The target is a CopG family transcriptional regulator from Cytophagales. The site is a largely helical surface with adjoining loops, where acidic side chains lie alongside hydrophobic ones.

Target sequence: MNNSNEISNLDFPVGRVIRAALEDLSEEHWKFILGTMTMDEFISHRVDIYLEVLETAMHNGYDEAGAKEIALKECLAGISEADE

The binder is a nanobody, starting from this sequence: QVQLVESGGGSVQAGGSLRLSCAASGNTSSIRVMGWFRQGPGKEREGVASITTIRGRAYYTDSVKGRFTISQDNAKNTIYLQMNSLKPEDTAMYFCAGTTRYPLNPLYVDEYDYWGRGTQVTVSS

This is the structural model for those sequences.
């Protein structure tokens, strides 16, 4: 397993979902979202959010499926919501 | 309600160092990310560095990478900004900020709900 949070986080399946969501946006849009972060830094940030929300939800009594749904929604907030 | 109080600002010569502190009080257990922002003369407020309170992940704007270090002491509900190799361009009012949400971008001003009053940093050439 990778020895840093950034590398380890990029291997999580949710990291691929986050990347795909970013790549579905226009270049102008995802560059604005990233700001000065690299793509890998940003994805790692969102994976950390996913993991934290997942742990908190399960601690609060959600089953695994429910906790994953909440964590996925949170880590994709602002990315996968397409503008009309 | 959360209150944030900055300290440690001042005047230094270019190349010098300063360490800023921000003490949080109130309902601090709900804060997920804290950070430092700055506003120079005639400029918009911009993100400098931020840190997640639980996992401790730090983020930096490009112009300060390698020179500034954000850190936290959760026992004291305090974050720090160690500023080394200071440049005149770093002159600004520095603000501490916090949020109870998970920001899309941890360096964006609009993501933060709680703000301190700021501390002035002046770097002379």
């Amino acid at each position: 397993m990778n020895n840093s949070n950034e590398i380890s986080n990029l291997d999580f399946p949710v990291g691929r979902v986050i990347r795909a969501a970013l790549e579905d946006l226009s270049e102008e849009h995802w560059k604005f979202i990233l700001g000065t972060m690299t793509m890998d830094e940003f994805i790692s940030h969102r994976v950390d959010i996913y993991l934290e929300v997942l742990e908190t939800a399960m601690h609060n009594g959600y089953d695994e499926a429910g906790a994953k749904e909440i964590a996925l929604k949170e880590c994709l907030a602002g990315i996968s919501e397409a503008d009309e | 309600q959360v209150q944030l109080v900055e300290s440690g600002g001042g005047s230094v010569q270019a190349g010098g160092s300063l360490r800023l502190s921000c003490a949080a009080s109130g309902n601090t257990s709900s804060i997920r990310v804290m950070g430092w922002f700055r506003q120079g003369p005639g400029k918009e407020r911009e993100g400098v560095a931020s840190i997640t309170t639980i996992r401790g992940r730090a983020y930096y704007t490009d112009s300060v990478k390698g020179r500034f270090t954000i850190s936290q002491d959760n026992a004291k509900n305090t974050i720090y900004l160690q500023m080394n190799s200071l440049k005149p361009e770093d002159t600004a009012m520095y603000f501490c900020a916090g949020t109870t949400r998970y920001p899309l971008n941890p360096l964006y001003v609009d993501e933060y709900d709680y703000w301190g009053r700021g501390t002035q940093v002046t770097v002379s050439s």

Structures and binding effects alike are computed here, not measured. Residues are numbered sequentially along each chain.

At the outset, the binder's CDR2 loop faces target Asp48 and Glu52, while CDR3 stretches from target Phe32 past His45 to Glu74. Each step mutates the incumbent, the best design so far, and is compared with it.

The first step is T53R/I54S in CDR2. Binder Thr53 has no steady contact, and Ile54 rests against target Glu52. The variant ranks higher and becomes the incumbent. Ser54 hydrogen-bonds to that glutamate, Arg53 finds no lasting partner, and binder Arg57 loses its hydrogen bond to target Ser44. A hydroxyl plausibly suits a carboxylate better than a hydrocarbon does, although neither mutation can be credited alone.

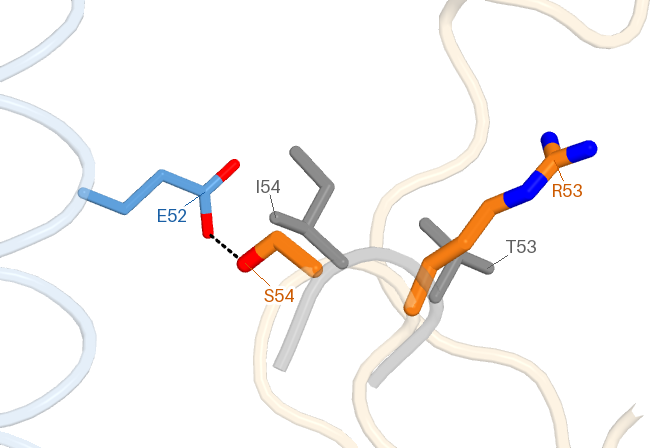
T53R/I54S beside target Glu52, with old side chains in gray, new ones in orange and target residues in blue. Dashes in these pictures mark polar contacts in a single prediction; the text follows the consensus of the predictions, so the two can differ.

T52S removes a methyl group from binder Thr52, a CDR2 residue without a steady target contact. Predicted binding is greatly improved, and the mutation is kept. Ser52 has no stable partner on the target either, so the contacts do not explain the gain.

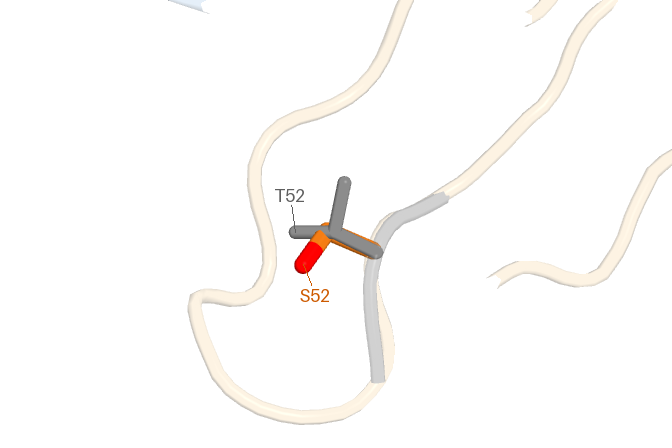
T52S, with no target residue near enough to draw.

In CDR3, L107T replaces a leucine that only grazes target Thr36 and Met37. This design is predicted to bind more weakly and is dropped. Thr107 settles against target Met37, which leaves the cause of the decline unclear.

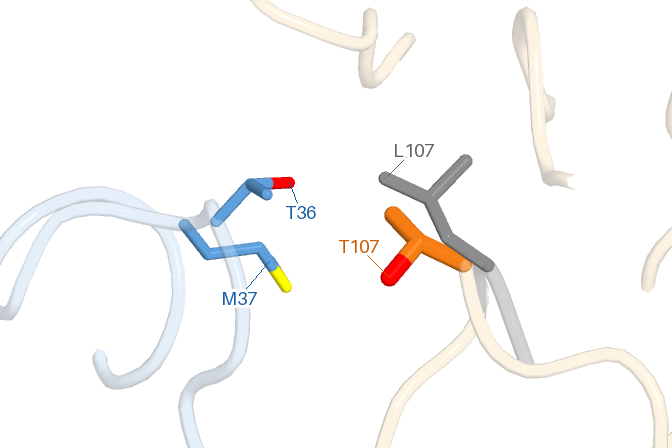
L107T with target Thr36 and Met37.

S54H/Y102R alters both loops. Binder Ser54 hydrogen-bonds to target Glu52, and binder Tyr102 lies across target Ile49, Glu52, Val53 and Glu74. The pair ranks far lower, so the incumbent stays. His54 touches Glu52 without the hydrogen bond, Arg102 retains only the hydrophobic partners, and binder Arg55 loses a salt bridge to target Glu55. Either mutation could be responsible.

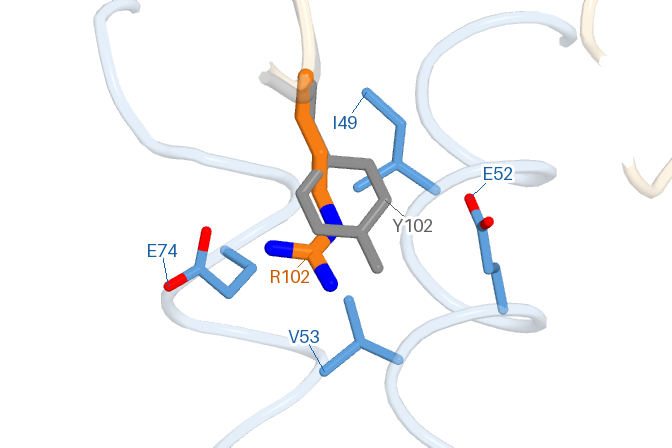
Y102R among target Ile49, Glu52, Val53 and Glu74.

Next comes R57S/L104Y. In CDR2, Arg57 touches target Ser44 and forms a salt bridge with Asp48. In CDR3, Leu104 nestles against target Ile33, Gly78 and Ile79, with a backbone hydrogen bond to His45. Predicted binding is sharply reduced, and both mutations are discarded. Ser57 hydrogen-bonds to target Asp48, Tyr104 lies against target Arg46, Ala77 and Gly78, and nearby polar contacts rearrange. The lost charge, the bulkier ring or both may be at fault.

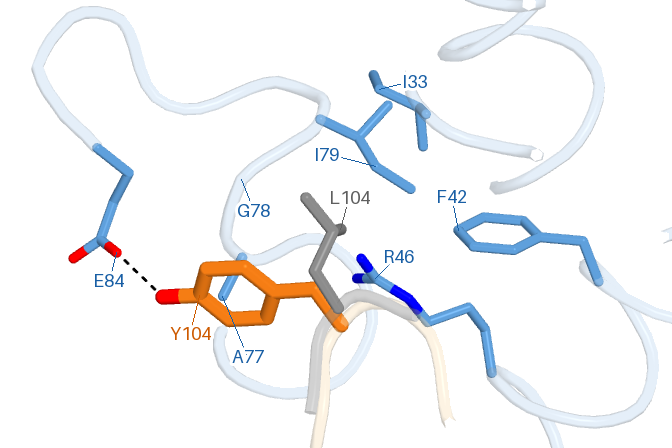
L104Y with target residues including Ile33, Arg46, Ala77, Gly78 and Ile79.

Y59W enlarges a CDR2 tyrosine that leans on target Met37 and His45 and hydrogen-bonds to the histidine. The variant ranks lower and is set aside. Trp59 keeps both neighbours but not the hydrogen bond, and losses elsewhere include the salt bridge from binder Lys65 to target Glu41. The larger ring may unsettle its surroundings.

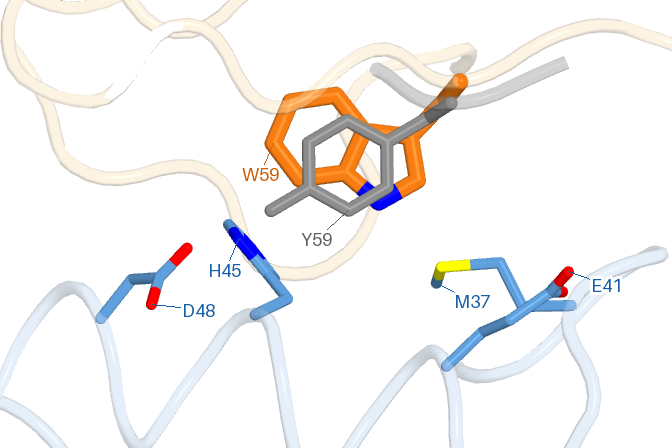
Y59W near target Met37, Glu41, His45 and Asp48.

R32K/Y108F changes CDR1 Arg32, which brushes target Glu52, and CDR3 Tyr108, which sits on target Gly35 and hydrogen-bonds to the backbone there and at Phe32. The design is predicted to bind more tightly and takes over as incumbent. Lys32 remains peripheral, while Phe108 lies against target Phe32 and Ile33, and binder Tyr59 loses its hydrogen bond to target His45. Hydrophobic packing may outweigh the missing polar bonds, but the lysine's share is unknown.

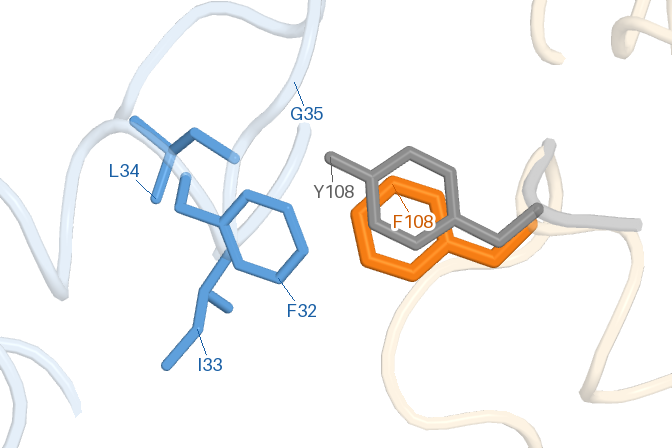
Y108F beside target Phe32, Ile33, Leu34 and Gly35.

S54G/F108Q removes the hydroxyl bonded to target Glu52 and the ring resting on target Phe32 and Ile33. It ranks far lower and is not kept. Gly54 scarcely reaches the glutamate, and Gln108 trades the ring's packing for a hydrogen bond to the Phe32 backbone. Both losses could contribute.

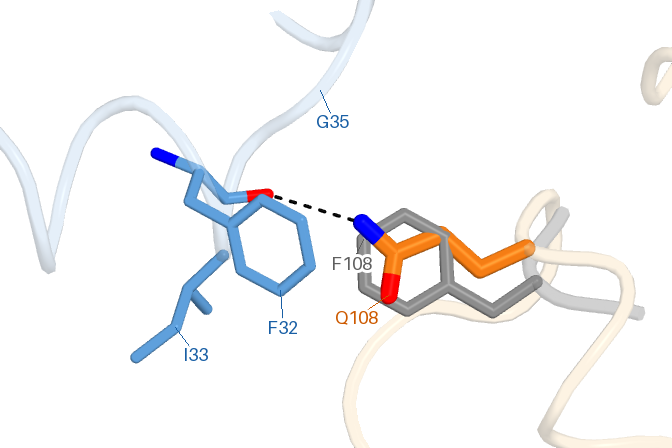
F108Q with target Phe32, Ile33 and Gly35.

Y102G/F108Y strips away the side chain spanning target Ile49, Glu52, Val53 and Glu74, and returns a hydroxyl to the ring on target Phe32 and Ile33. Predicted binding is much reduced, leaving the incumbent in place. Tyr108 regains its hydrogen bonds to the target backbone, but Gly102 only skims target Arg46 and Ile49. Since earlier incumbents carry Tyr108, the glycine is the likelier cause, though it is not tested alone.

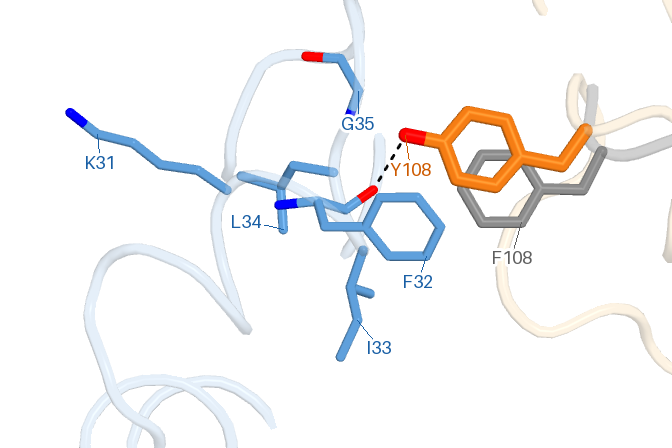
F108Y alongside the target stretch from Lys31 to Gly35.

N105Y replaces a CDR3 asparagine that hydrogen-bonds to the backbone of target Ile33 and Leu34. The mutant ranks lower and is rejected. Tyr105 keeps the bond to Ile33 and meets target Met37, but the binder shifts, and its Tyr102 leaves target Val53 and Glu74. A large ring here seems to fit only at the expense of contacts elsewhere.

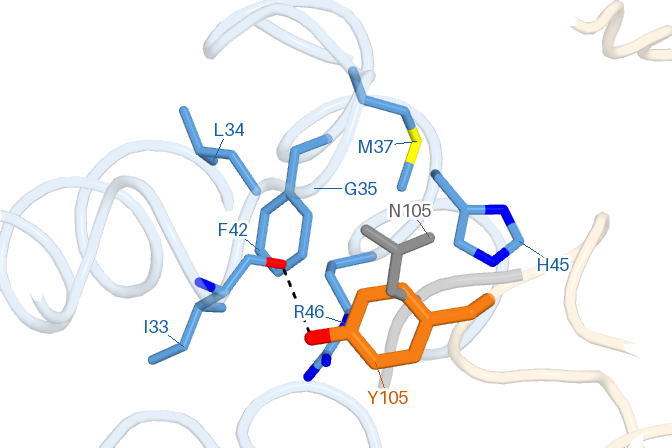
N105Y with target residues including Ile33, Leu34 and Met37.

S54N/L107R changes the serine bonded to target Glu52 and the leucine lightly touching target Thr36 and Met37. The result is predicted to bind far more weakly, and the incumbent holds. Asn54 hydrogen-bonds to target Glu52 and Thr56, while Arg107 hydrogen-bonds to target Thr36, touches Met37 and pairs with Glu41. Binder Arg55, Arg57 and Pro103 each give up some earlier packing. The contacts offer no clear explanation, though new polar bonds do not always repay the cost of shedding water.

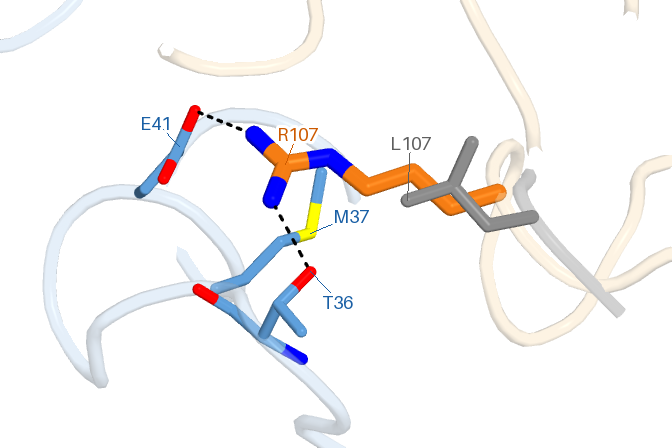
L107R facing target Thr36, Met37 and Glu41.

Y102K changes only the tyrosine that covers target Ile49, Glu52, Val53 and Glu74. Predicted binding is reduced, so the tyrosine stays. Lys102 reaches the isoleucine and valine but engages neither glutamate, despite its charge. This suggests that a broad ring covers the mixed patch better than a flexible chain.

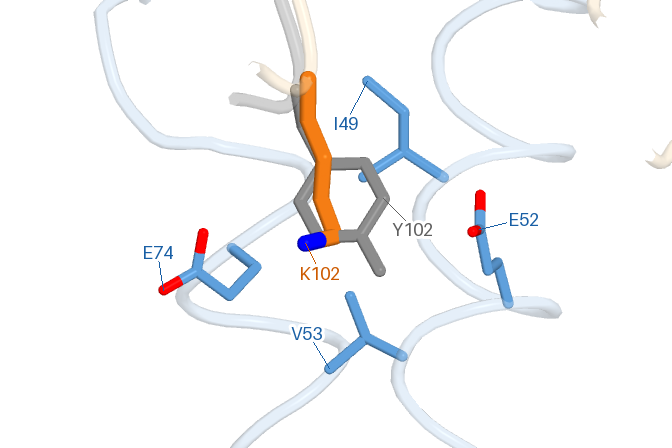
Y102K against target Ile49, Glu52, Val53 and Glu74.

R57Y/Y102R replaces the same tyrosine, along with the arginine that touches target Ser44 and pairs with Asp48. The combination ranks lower and is dropped. Tyr57 rests on target Asp48, and Arg102 now forms salt bridges with target Glu52 and Glu74 while touching Ile49 and Val53. Binder Ser52 and Arg55 gain polar bonds to target Asp48, but binder Ser54 loses its bond to target Glu52. The new charge pairs apparently do not make up for what is removed.

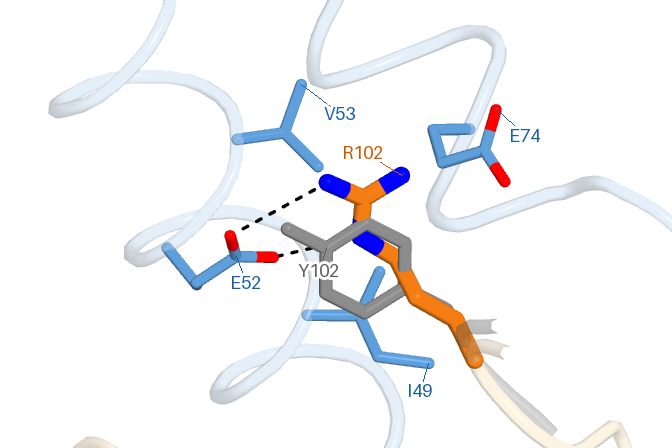
Y102R with target Ile49, Glu52, Val53 and Glu74.

L104F puts a ring in place of the leucine that contacts target Ile33 and Gly78 and has backbone hydrogen bonds to His45 and Arg46. Predicted binding falls steeply, and leucine is retained. Phe104 additionally reaches target Phe42 and Ile79, but the bond to His45 disappears, and binder Phe108 comes away from target Phe32 and Ile33. Extra bulk probably disturbs how CDR3 sits, which would also fit the result with Tyr104.

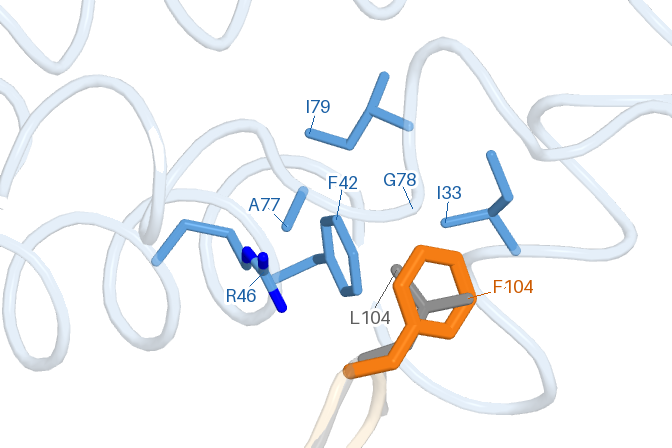
L104F amid target Ile33, Phe42, Arg46, Ala77, Gly78 and Ile79.

F108N exchanges the ring on target Phe32 and Ile33 for a small amide. It ranks far below the incumbent and is discarded. Asn108 has no steady target contact, and gains at binder Tyr59 and Leu104 do not compensate. This single mutation supports the inference that aromatic packing matters here.

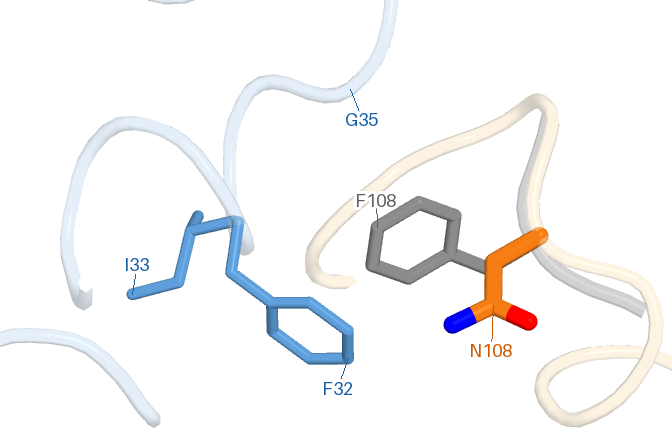
F108N near target Phe32, Ile33 and Gly35.

K32E/P103L mutates a lysine at the fringe of target Glu52 and a CDR3 proline that sits on target His45, with backbone hydrogen bonds to it and Arg46. The variant is predicted to bind much more weakly and goes no further. Glu32 brings negative charge close to the target glutamate, and Leu103 keeps the backbone bonds but loses the packing. Repulsion and a less rigid loop are both plausible causes.

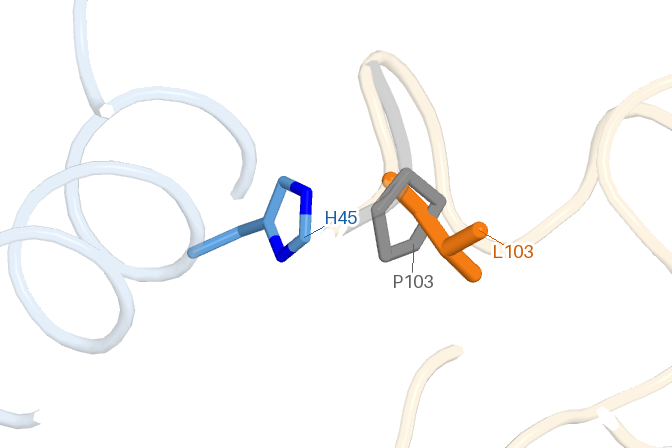
P103L next to target His45.

Y59F/N105V changes the tyrosine lying on target Met37 and His45 and the asparagine bonded to the backbone of target Ile33 and Leu34. The pair ranks far lower and is not adopted. Phe59 keeps its neighbours and adds target Glu41, whereas Val105 makes no lasting contact, and binder Tyr102 again slips off target Val53 and Glu74. The resemblance to N105Y points toward the missing asparagine, without clearing Y59F.

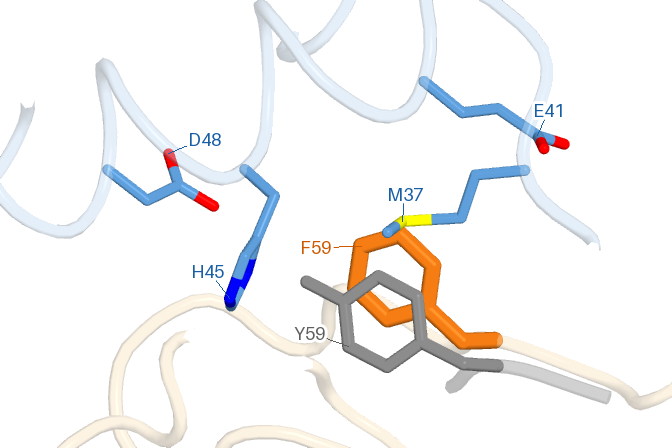
Y59F with target Met37, Glu41, His45 and Asp48.

The best design overall carries R32K/T52S/T53R/I54S/Y108F. It is predicted to bind far more tightly than the start, and its interface is modelled with confidence.

Its sequence is: QVQLVESGGGSVQAGGSLRLSCAASGNTSSIKVMGWFRQGPGKEREGVASISRSRGRAYYTDSVKGRFTISQDNAKNTIYLQMNSLKPEDTAMYFCAGTTRYPLNPLFVDEYDYWGRGTQVTVSS

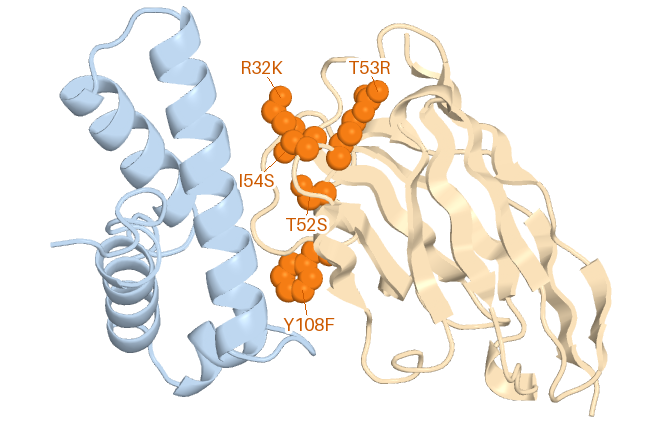
The whole final complex, with the target in pale blue, the binder in pale orange and the side chains of R32K/T52S/T53R/I54S/Y108F as orange spheres.

Against this target, the predictions favor a closely fitted CDR3. It uses Tyr102 across target Ile49, Glu52, Val53 and Glu74, and Pro103 and Pro106 against target His45. It also calls for a leucine-sized side chain at 104 beside target Ile33 and Gly78, Asn105 to bond with the target backbone, and an aromatic ring at 108 on target Phe32 and Ile33.

In CDR2, they favor serine at 52, the clearest single gain even without a steady contact, and Tyr59 on target Met37 and His45. A small hydroxyl at 54 for target Glu52 and arginine at 57 for target Asp48 are supported only by paired mutations. Binder Arg55 and Lys65 supply salt bridges to target Glu55 and Glu41, but remain untested.

The predictions argue against larger rings at binder positions 59, 104 and 105, amides at 108, and probably negative charge near target Glu52. They also discourage giving up Tyr102 or Leu107 for a positive side chain merely because acidic residues lie nearby.